# An antibody Fv against a YolD-like protein

The starting design is an antibody Fv that sits against a YolD-like family protein from Rummeliibacillus, possibly a single domain of it, mainly through its heavy-chain loops. Every structure and binding outcome here is computed, and none is measured.

Target: MPLGFPKPKRVKKSAKHPDRDEFDLEELAMTLNEAMNTNKTYSFAIFIQDEPIVGKVTKMDPNTKLITIQRYGEIFKAHFLDILKVNSYEG

Starting design: VH: EVQLVQSGAEVKKPGSSVKVSCKASGGTLRLYIYNWVRQAPGQGLEWMGGISPKRDLINYAQKFQGRVTITADESTSTAYMELSSLRSEDTAVYFCARILIFVPSRSAIWGQGTMVTVSS VL: QSVLTQPPSASGTPGLRVTISCSGSSSDIGISQINWYQHLPGTAPKLLIHSTNKRASGVPDRFSGSKSGTSASLAISGLQSEDEADYYCAAFDDILIAWVFGGGTKLTVL

The predicted pose of the binder on its target:
């Protein structure tokens, strides 16, 4: 009598980034650049992540397209296109 | 909305040089790669070269190497293209176009074009 | 280096569909994102398709792009008289800073 295991759930195809026009992406780039230059703490909504990432933009790498967000001793890197929203942080 | 405004049309004699400007309304030059593309009458679009101020990198199409100089002035948000030793076949509309460095697969924003006529 | 080859001309009938091909001679077209531009003489080129198959902002649904191997295609369905223009495929290498344009296709409607 064979053991019945549930069939593994098929991994969903990778989600796609939401459609954003060229002006939205330029505004994002300007916001990130300003965030880096001002050295202030922001809250970042990240694609597929449930919780925002809080920190300061410390690097914008033009070759890899990775944005480095640091909070104290913790480092998080996200691709430019994975950053969905930048909010002020007061806390 | 960001716009690229180019300098006005020019009429030049063979053997001289032309310098075309491309001024961005607002924004930081360092977020973009600035390119120059021309179209001669009856011809296709032809890339001449581009500059990335953030990366301190310039590249020129082989056809124009030695005759073209591309520069950028961050203080005025203006890119320049200078073409020397002009010939009649350099008669063309010259476009600047910028590409956001973080999403290079996306569109360029284009200037309105600058007509350069090379004639005796 | 990379060369993108297009037919020099194409024609189509209003209301029907036309396709314009773009073939690469290098591995870059197989990996690179292909853009399509519409160009009317006297104006700046207009982006129609970016990232091979994504319509730019404001571009009607009748424009579509695709890629297979070293070949990309622009399709225009429901062809209209204002679609008569030059069409260019292009690829941009941001690491080297190099922009490759196809030779262009002059589309005649009717």
């Amino acid at each position: 009598m064979p053991l019945g295991f549930p069939k593994p759930k098929r991994v969903k195809k990778s989600a796609k980034h939401p459609d954003r026009d060229e002006f939205d992406l330029e505004e994002l780039a300007m916001t990130l650049n300003e965030a880096m230059n001002t050295n202030k703490t922001y809250s970042f909504a990240i694609f597929i992540q449930d919780e925002p990432i809080v920190g300061k933009v410390t690097k914008m790498d033009p070759n890899t397209k990775l944005i480095t967000i640091q909070r104290y001793g913790e480092i998080f890197k996200a691709h430019f296109l994975d950053i969905l929203k930048v909010n002020s942080y007061e806390g | 909305e960001v716009q690229l405004v180019q300098s006005g049309a020019e009429v030049k004699k063979p053997g001289s040089s032309v310098k075309v400007s491309c001024k961005a309304s607002g924004g930081t030059l360092r977020l973009y790669i600035y390119n120059w593309v021309r179209q001669a009458p009856g011809q296709g679009l032809e890339w001449m070269g581009g500059i990335s101020p953030k990366r301190d990198l310039i590249n020129y199409a082989q056809k124009f190497q030695g005759r073209v100089t591309i520069t950028a002035d961050e203080s005025t948000s203006t890119a320049y293209m200078e073409l020397s030793s002009l010939r009649s076949e350099d008669t063309a509309v010259y476009f600047c176009a910028r590409i956001l460095i973080f999403v290079p697969s996306r569109s360029a924003i284009w200037g309105q074009g600058t007509m350069v006529t090379v004639s005796s | 280096q990379s060369v993108l080859t297009q037919p020099p001309s194409a024609s189509g009938t209003p209301g029907l569909r036309v396709t314009i091909s773009c073939s690469g001679s290098s591995s870059d077209i197989g990996i690179s994102q292909i853009n399509w531009y519409q160009h009317l003489p006297g104006t700046a080129p207009k982006l129609l398709i970016h990232s091979t198959n994504k319509r730019a902002s404001g571009v009607p649904d009748r424009f579509s792009g695709s890629k297979s191997g070293t070949s990309a295609s622009l399709a225009i369905s429901g062809l209209q008289s204002e679609d008569e223009a030059d069409y260019y495929c292009a690829a941009f290498d941001d690491i080297l800073i190099a922009w490759v344009f196809g030779g262009g296709t002059k589309l005649t409607v009717l």

Numbering runs sequentially along each chain, without an antibody scheme. Binder residues are marked heavy or light, and all others belong to the target.

In CDR-H3, heavy Leu100, Phe102 and Val103 cover a largely hydrophobic surface that includes the target's Leu25, Ala29, Met60, Ile67, Phe80 and Leu81. CDR-H1 lies along the helix bearing Glu26 and Met30, while CDR-H2 meets the loop at Pro62. Salt bridges join heavy Arg98 to Glu26 and light Asp94 to Lys65. Each mutant is built on the running best, initially this design, and compared with it.

## Mutant 1

What happens on changing heavy Tyr32 to Lys?

Predicted binding is greatly reduced. The CDR-H1 tyrosine packs against Glu26, whereas the mutant cannot be placed reliably. Lysine could in principle pair with that glutamate, but a flexible, charged chain seems a poor substitute for the ring.

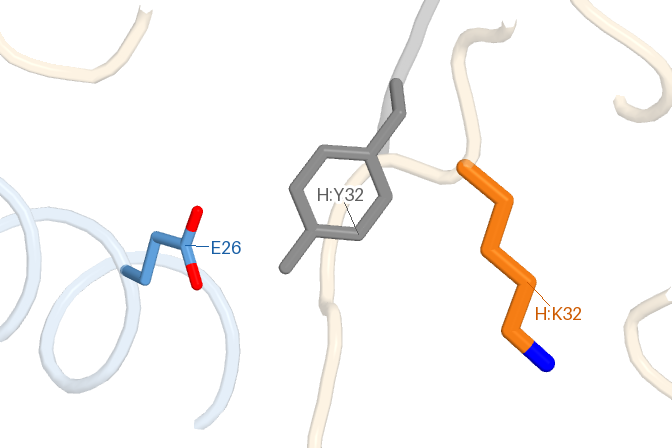
Heavy Tyr32 to Lys near Glu26, overlaid on the earlier pose, with the old side chain gray, the new one orange and target residues blue. Only one of the repeated predictions is pictured each time, with dashes for its possible hydrogen bonds; the description keeps to bonds found in a majority of the models.

## Mutant 2

How does heavy Ser107 to Asn fare?

It reduces predicted binding. The CDR-H3 serine only grazes Glu22, and asparagine also brushes Phe23 and Glu26. The binder shifts: heavy Leu100 leaves Leu25 and Ala29, and heavy Leu31 leaves Met30. New contacts, such as heavy Pro104 with Leu81, apparently do not compensate.

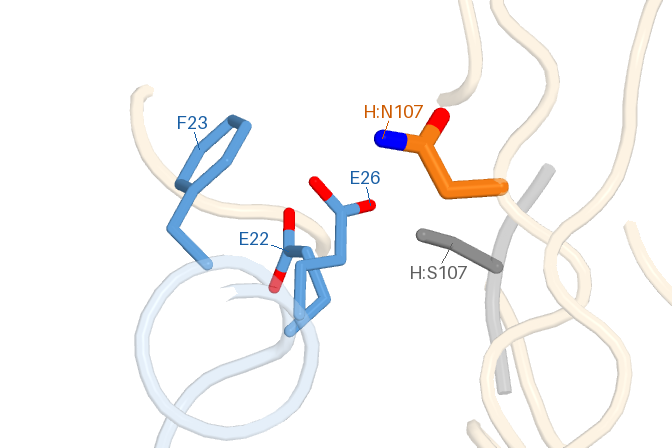
Heavy Ser107 to Asn beside Glu22, Phe23 and Glu26.

## Mutant 3

What follows from heavy Phe102 to Asn with heavy Arg106 to Gly?

Predicted binding falls sharply, and no dependable pose emerges. In the running best, the phenylalanine nestles among Met60, Asp61, Pro62, Lys65, Ile67 and Phe80. The arginine lies against Leu25 and hydrogen-bonds to the Arg20 backbone. Losing either large side chain could be responsible.

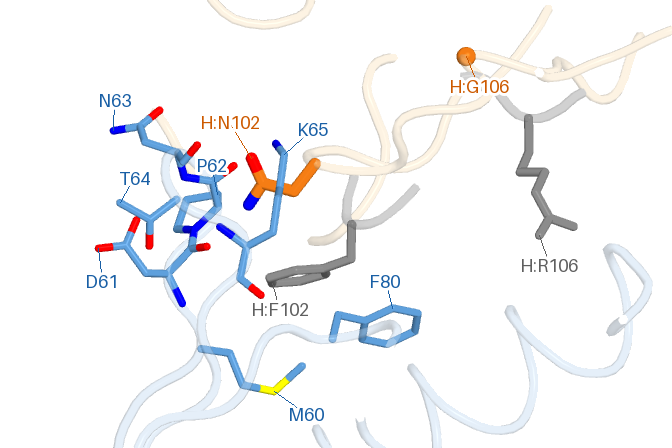
Heavy Phe102 to Asn and Arg106 to Gly, overlaid on the earlier pose, with Met60, Pro62, Lys65 and Phe80.

## Mutant 4

What comes of pairing heavy Tyr32 to Phe with heavy Ile101 to Val?

Predicted binding improves, making this the running best. Heavy Phe32 keeps Glu26 and adds Met30, a plausible partner for a less polar ring. Heavy Val101 preserves the Pro62 packing and the backbone hydrogen bond to Lys65. Elsewhere, heavy Val2 gains Met30 and heavy Ile109 gains Phe23 and Glu26, while heavy Arg55 leaves Pro62. Neither mutation can be credited alone.

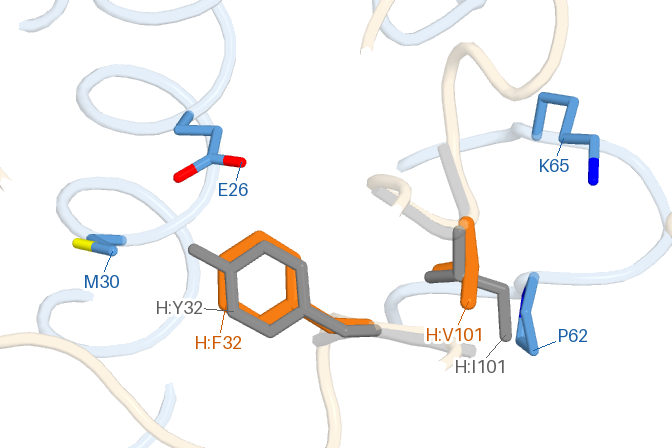
Heavy Tyr32 to Phe and Ile101 to Val, with Glu26, Met30, Pro62 and Lys65.

## Mutant 5

Where does heavy Phe32 to Val lead?

To a large reduction in predicted binding. The ring's packing on Glu26 and Met30 gives way to an uncertain pose. Valine is hydrophobic too, so reach and flat shape probably matter here.

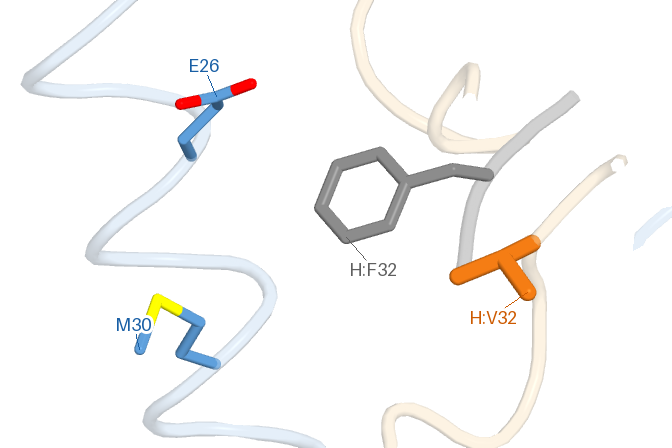
Heavy Phe32 to Val beside Glu26 and Met30.

## Mutant 6

How do heavy Phe102 to Ile and heavy Pro104 to Tyr perform together?

Predicted binding is much reduced, with no trustworthy placement. Branched isoleucine may fit poorly where the ring lies between Met60 and Phe80. Replacing the proline, which rests on Lys65, may also loosen CDR-H3.

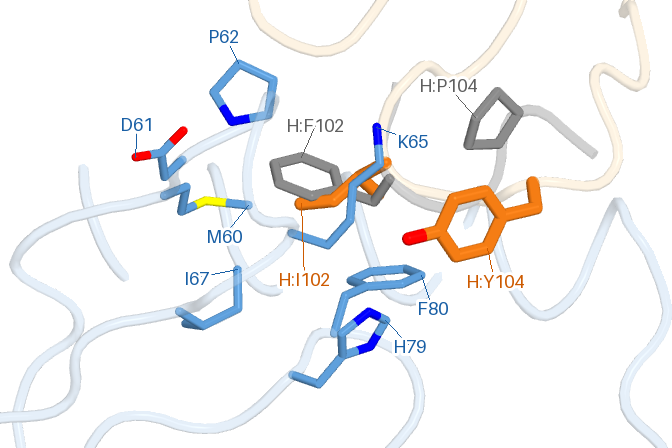
Heavy Phe102 to Ile and Pro104 to Tyr, with Met60, Lys65, His79 and Phe80.

## Mutant 7

What does heavy Phe32 to Ser do?

It greatly reduces predicted binding. Serine holds neither Glu26 nor Met30, and the pose moves. Heavy Arg55 regains Pro62, but heavy Leu100 loses Leu25 and Phe80, and heavy Val103 loses Leu81. The ring may therefore help seat CDR-H3 as well.

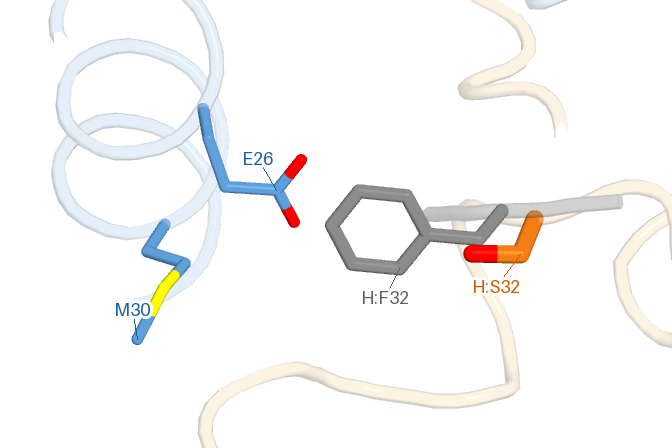
Heavy Phe32 to Ser beside Glu26 and Met30.

## Mutant 8

What is the effect of heavy Phe102 to Leu?

Predicted binding is reduced. Leucine retains Ile67 and Phe80 but gives up Met60, Asp61, Pro62 and Lys65. This single mutation suggests that the pocket needs a ring's breadth as well as hydrophobicity.

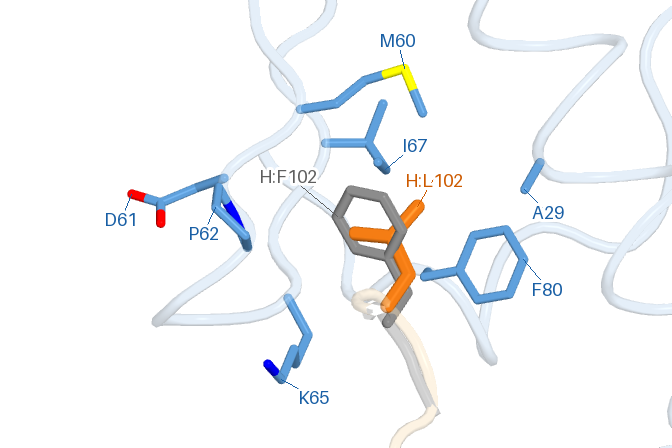
Heavy Phe102 to Leu among Met60, Pro62, Lys65, Ile67 and Phe80.

## Mutant 9

How does the design respond to heavy Arg55 to Tyr?

Predicted binding is essentially unchanged, so the running best stands. This CDR-H2 arginine only skims Asn63, and tyrosine finds no lasting partner. Heavy Val2 leaves Met30 and heavy Lys54 leaves Pro62 at little apparent cost.

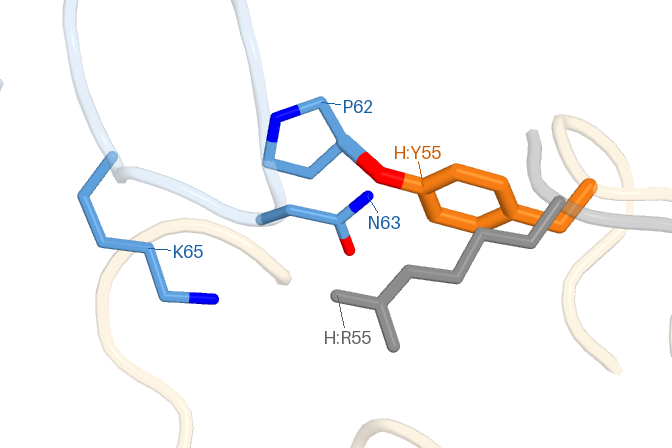
Heavy Arg55 to Tyr near Pro62, Asn63 and Lys65.

## Mutant 10

What results from heavy Gly26 to Pro plus heavy Val101 to Gly?

Predicted binding drops steeply, and the pose is unresolved. Heavy Gly26 hardly meets Met30, while heavy Val101 packs on Pro62 and bonds through its backbone to Lys65. Stiffening CDR-H1 or making CDR-H3 floppier could each disturb the fit.

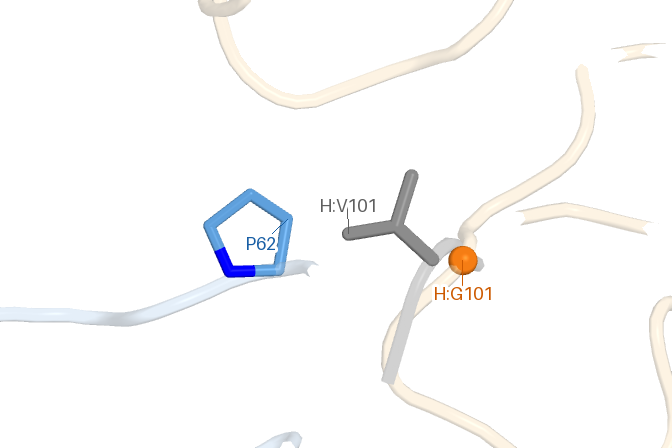
Heavy Val101 to Gly beside Pro62.

## Mutant 11

How does heavy Thr28 to Ile turn out?

Predicted binding is improved, and the mutant becomes the running best. The CDR-H1 threonine makes glancing contact with Asn33, and isoleucine has no consistent target partner in this model. The contacts do not explain the gain.

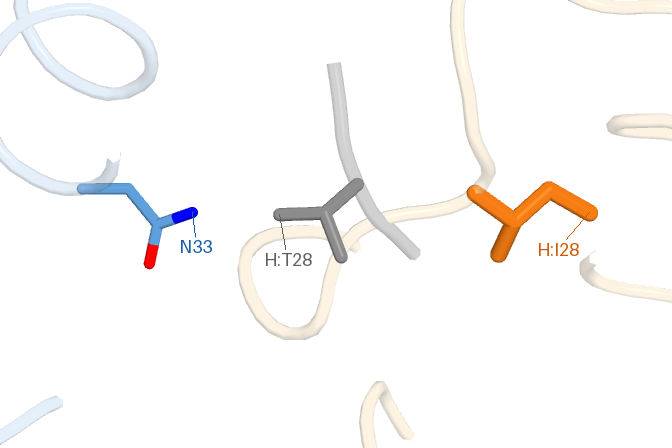
Heavy Thr28 to Ile near Asn33.

## Mutant 12

What happens with heavy Leu31 to Val and heavy Leu100 to Ile?

A large loss of predicted binding follows, without a credible pose. Heavy Leu31 normally covers Ala29, Met30 and Asn33, and heavy Leu100 covers Leu25, Ala29 and Phe80. Both replacements branch nearer the backbone, which may fit this helix poorly, though their effects cannot be separated.

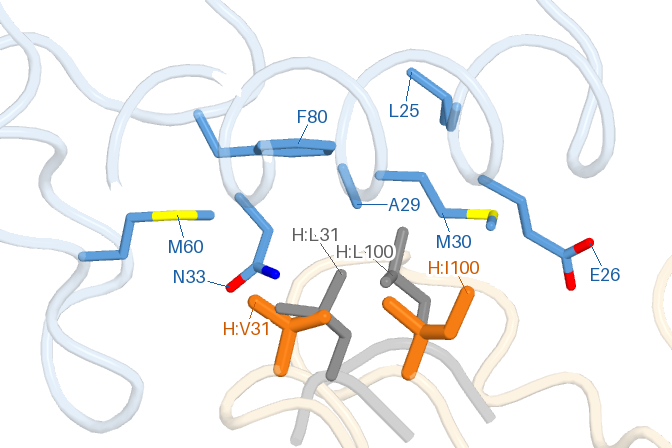
Heavy Leu31 to Val and Leu100 to Ile, with Leu25, Ala29, Met30, Asn33 and Phe80.

## Mutant 13

What about heavy Leu31 to His, Val103 to Tyr and Arg106 to Trp?

Together they reduce predicted binding severely and leave the placement uncertain. Rings replace the leucine on the helix, the valine against Leu25, Phe80 and Leu81, and the arginine bonded to Arg20. Crowding or the loss of that hydrogen bond are plausible causes.

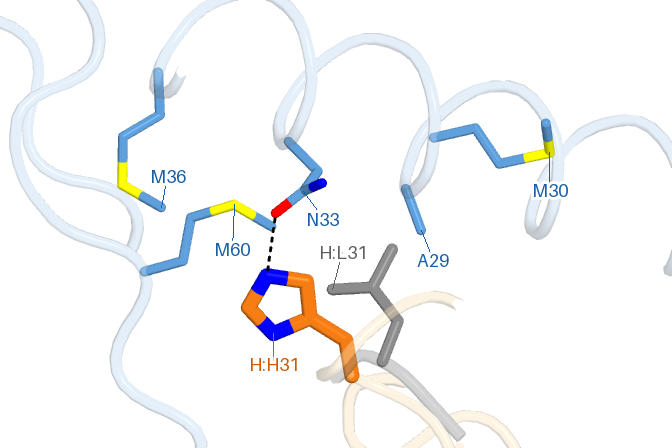
Heavy Leu31 to His near Ala29, Met30 and Asn33.

## Mutant 14

How does heavy Leu29 to Met combine with light Ser57 to Asp?

The pair reduces predicted binding. Methionine drops the leucine's contact with Met30. In CDR-L2, aspartate still touches Asp21, as serine does, but brings a like charge that probably repels it. Heavy Phe32 also loses Met30, heavy Phe102 loses Ile67 and heavy Ile109 loses Glu22. Either mutation may contribute.

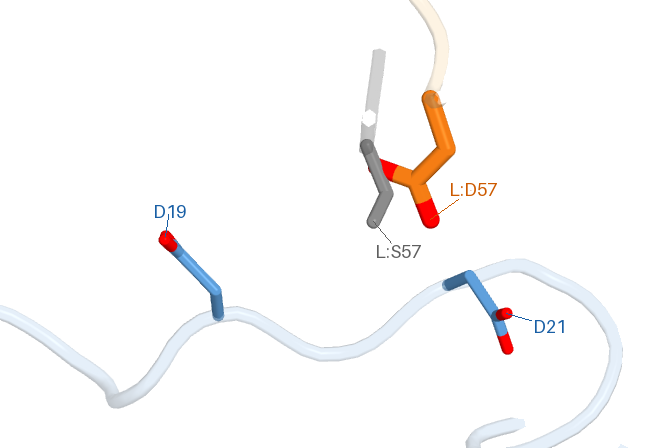
Light Ser57 to Asp near Asp19 and Asp21.

## Mutant 15

What is the outcome of heavy Leu31 to Tyr, Phe32 to Tyr and Phe102 to Gln?

Predicted binding is strongly reduced, and no convincing pose appears. Heavy Tyr32 is workable in the starting design, so suspicion falls more on the extra bulk near Ala29 and Asn33, or on polar glutamine replacing the ring between Met60 and Phe80.

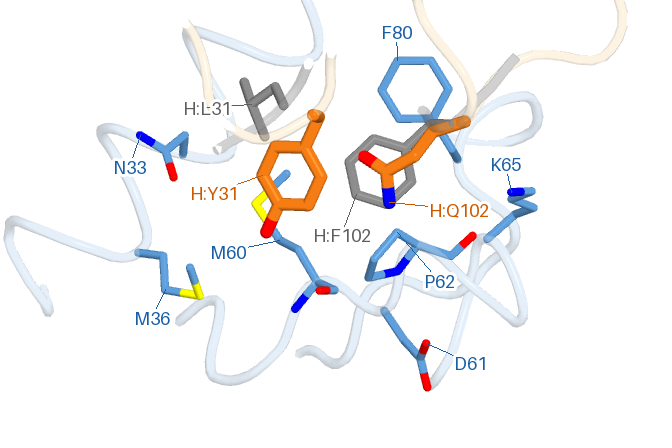
Heavy Phe102 to Gln and Leu31 to Tyr, overlaid on the earlier pose, with Asn33, Met60, Pro62 and Phe80.

## Mutant 16

What do heavy Arg98 to His, Val101 to Asp and Pro104 to Met produce?

A much reduced predicted binding, with the pose in doubt. Histidine, shorter and mostly neutral, is unlikely to keep the Glu26 salt bridge. Aspartate puts charge where valine meets Pro62, and methionine removes the rigid proline beside Lys65. Any of these might do the damage.

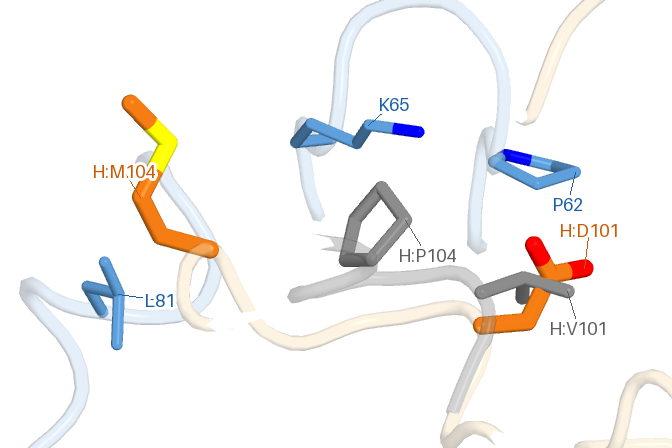
Heavy Val101 to Asp and Pro104 to Met, overlaid on the earlier pose, with Pro62, Lys65 and Leu81.

## Mutant 17

How do heavy Lys54 to Met, heavy Ser107 to Val and light Gln33 to Asn fare?

They improve predicted binding and form the new running best. Heavy Lys54 has no stable contact by now, whereas methionine packs on Met60 and Pro62, both suited to a nonpolar chain. Heavy Val107 gives up serine's faint touch on Glu22, and light position 33 has no steady partner before or after.

Heavy Arg55 regains Pro62, though close to the like-charged Lys65, and heavy Ala108 replaces heavy Ile109 against Glu22. Heavy Phe32 loses Met30 and heavy Phe102 loses Asp61. Methionine offers the likeliest explanation, but it is never tested alone.

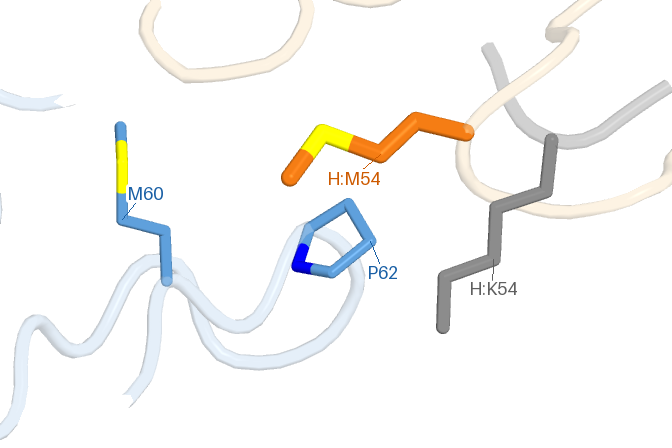
Heavy Lys54 to Met beside Met60 and Pro62, with the old binder overlaid on the new pose.

## Mutant 18

What follows from heavy Phe32 to Arg, Arg55 to Val and Leu100 to Ala?

Predicted binding is reduced by a wide margin. Heavy Arg32 forms a salt bridge where the ring packed on Glu26. Heavy Val55 keeps Pro62 but loses the hydrogen bond to Asn63, and heavy Ala100 keeps Glu26 but loses Leu25, Ala29 and Phe80. As the binder shifts, heavy Arg30 bonds to Asn33, while heavy Val103 leaves Phe80 and Leu81. The new polar contacts seem unable to offset the lost packing.

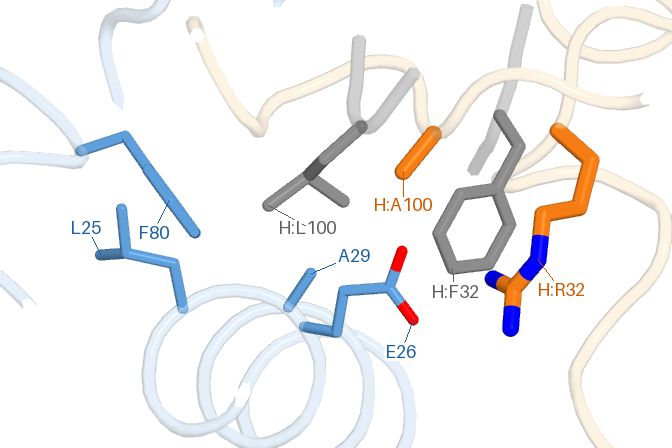
Heavy Leu100 to Ala and Phe32 to Arg, with Leu25, Glu26, Ala29 and Phe80.

## The overall best

Mutant 17 is the best design, with a confidently modelled interface and predicted binding greatly improved over the start. It carries heavy Ile28, Phe32, Met54, Val101 and Val107, plus light Asn33. In this model, heavy Ile28 packs on Met30.

Final design: VH: EVQLVQSGAEVKKPGSSVKVSCKASGGILRLFIYNWVRQAPGQGLEWMGGISPMRDLINYAQKFQGRVTITADESTSTAYMELSSLRSEDTAVYFCARILVFVPSRVAIWGQGTMVTVSS VL: QSVLTQPPSASGTPGLRVTISCSGSSSDIGISNINWYQHLPGTAPKLLIHSTNKRASGVPDRFSGSKSGTSASLAISGLQSEDEADYYCAAFDDILIAWVFGGGTKLTVL

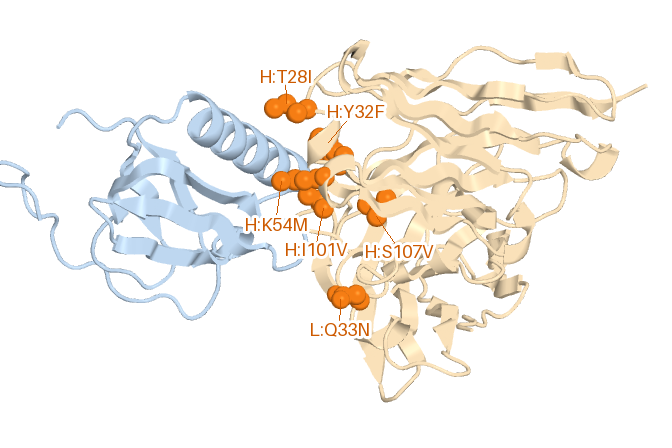
The final complex, with the target pale blue, the binder pale orange and side chains that differ from the start as orange spheres.

## What this target wants

The predictions favor a hydrophobic CDR-H3 core: heavy Leu100 over Leu25 and Ala29, an aromatic ring at heavy 102 between Met60 and Phe80, and compact heavy Val103 against Leu81. They also favor an aromatic residue at heavy 32 against Glu26. Single mutations support the two rings most directly.

Around this core, the best models place heavy Leu31 on the helix, and heavy Met54 and Val101 against Pro62. They retain heavy Pro104, the salt bridges from heavy Arg98 to Glu26 and light Asp94 to Lys65, and the hydrogen bond from heavy Arg106 to Arg20.

The predictions disfavor small or charged residues at heavy 32, shrinking heavy Phe102, and asparagine at heavy 107. On weaker evidence from combined mutations, they also argue against reshaping the core's aliphatic side chains or placing an acid beside Asp21.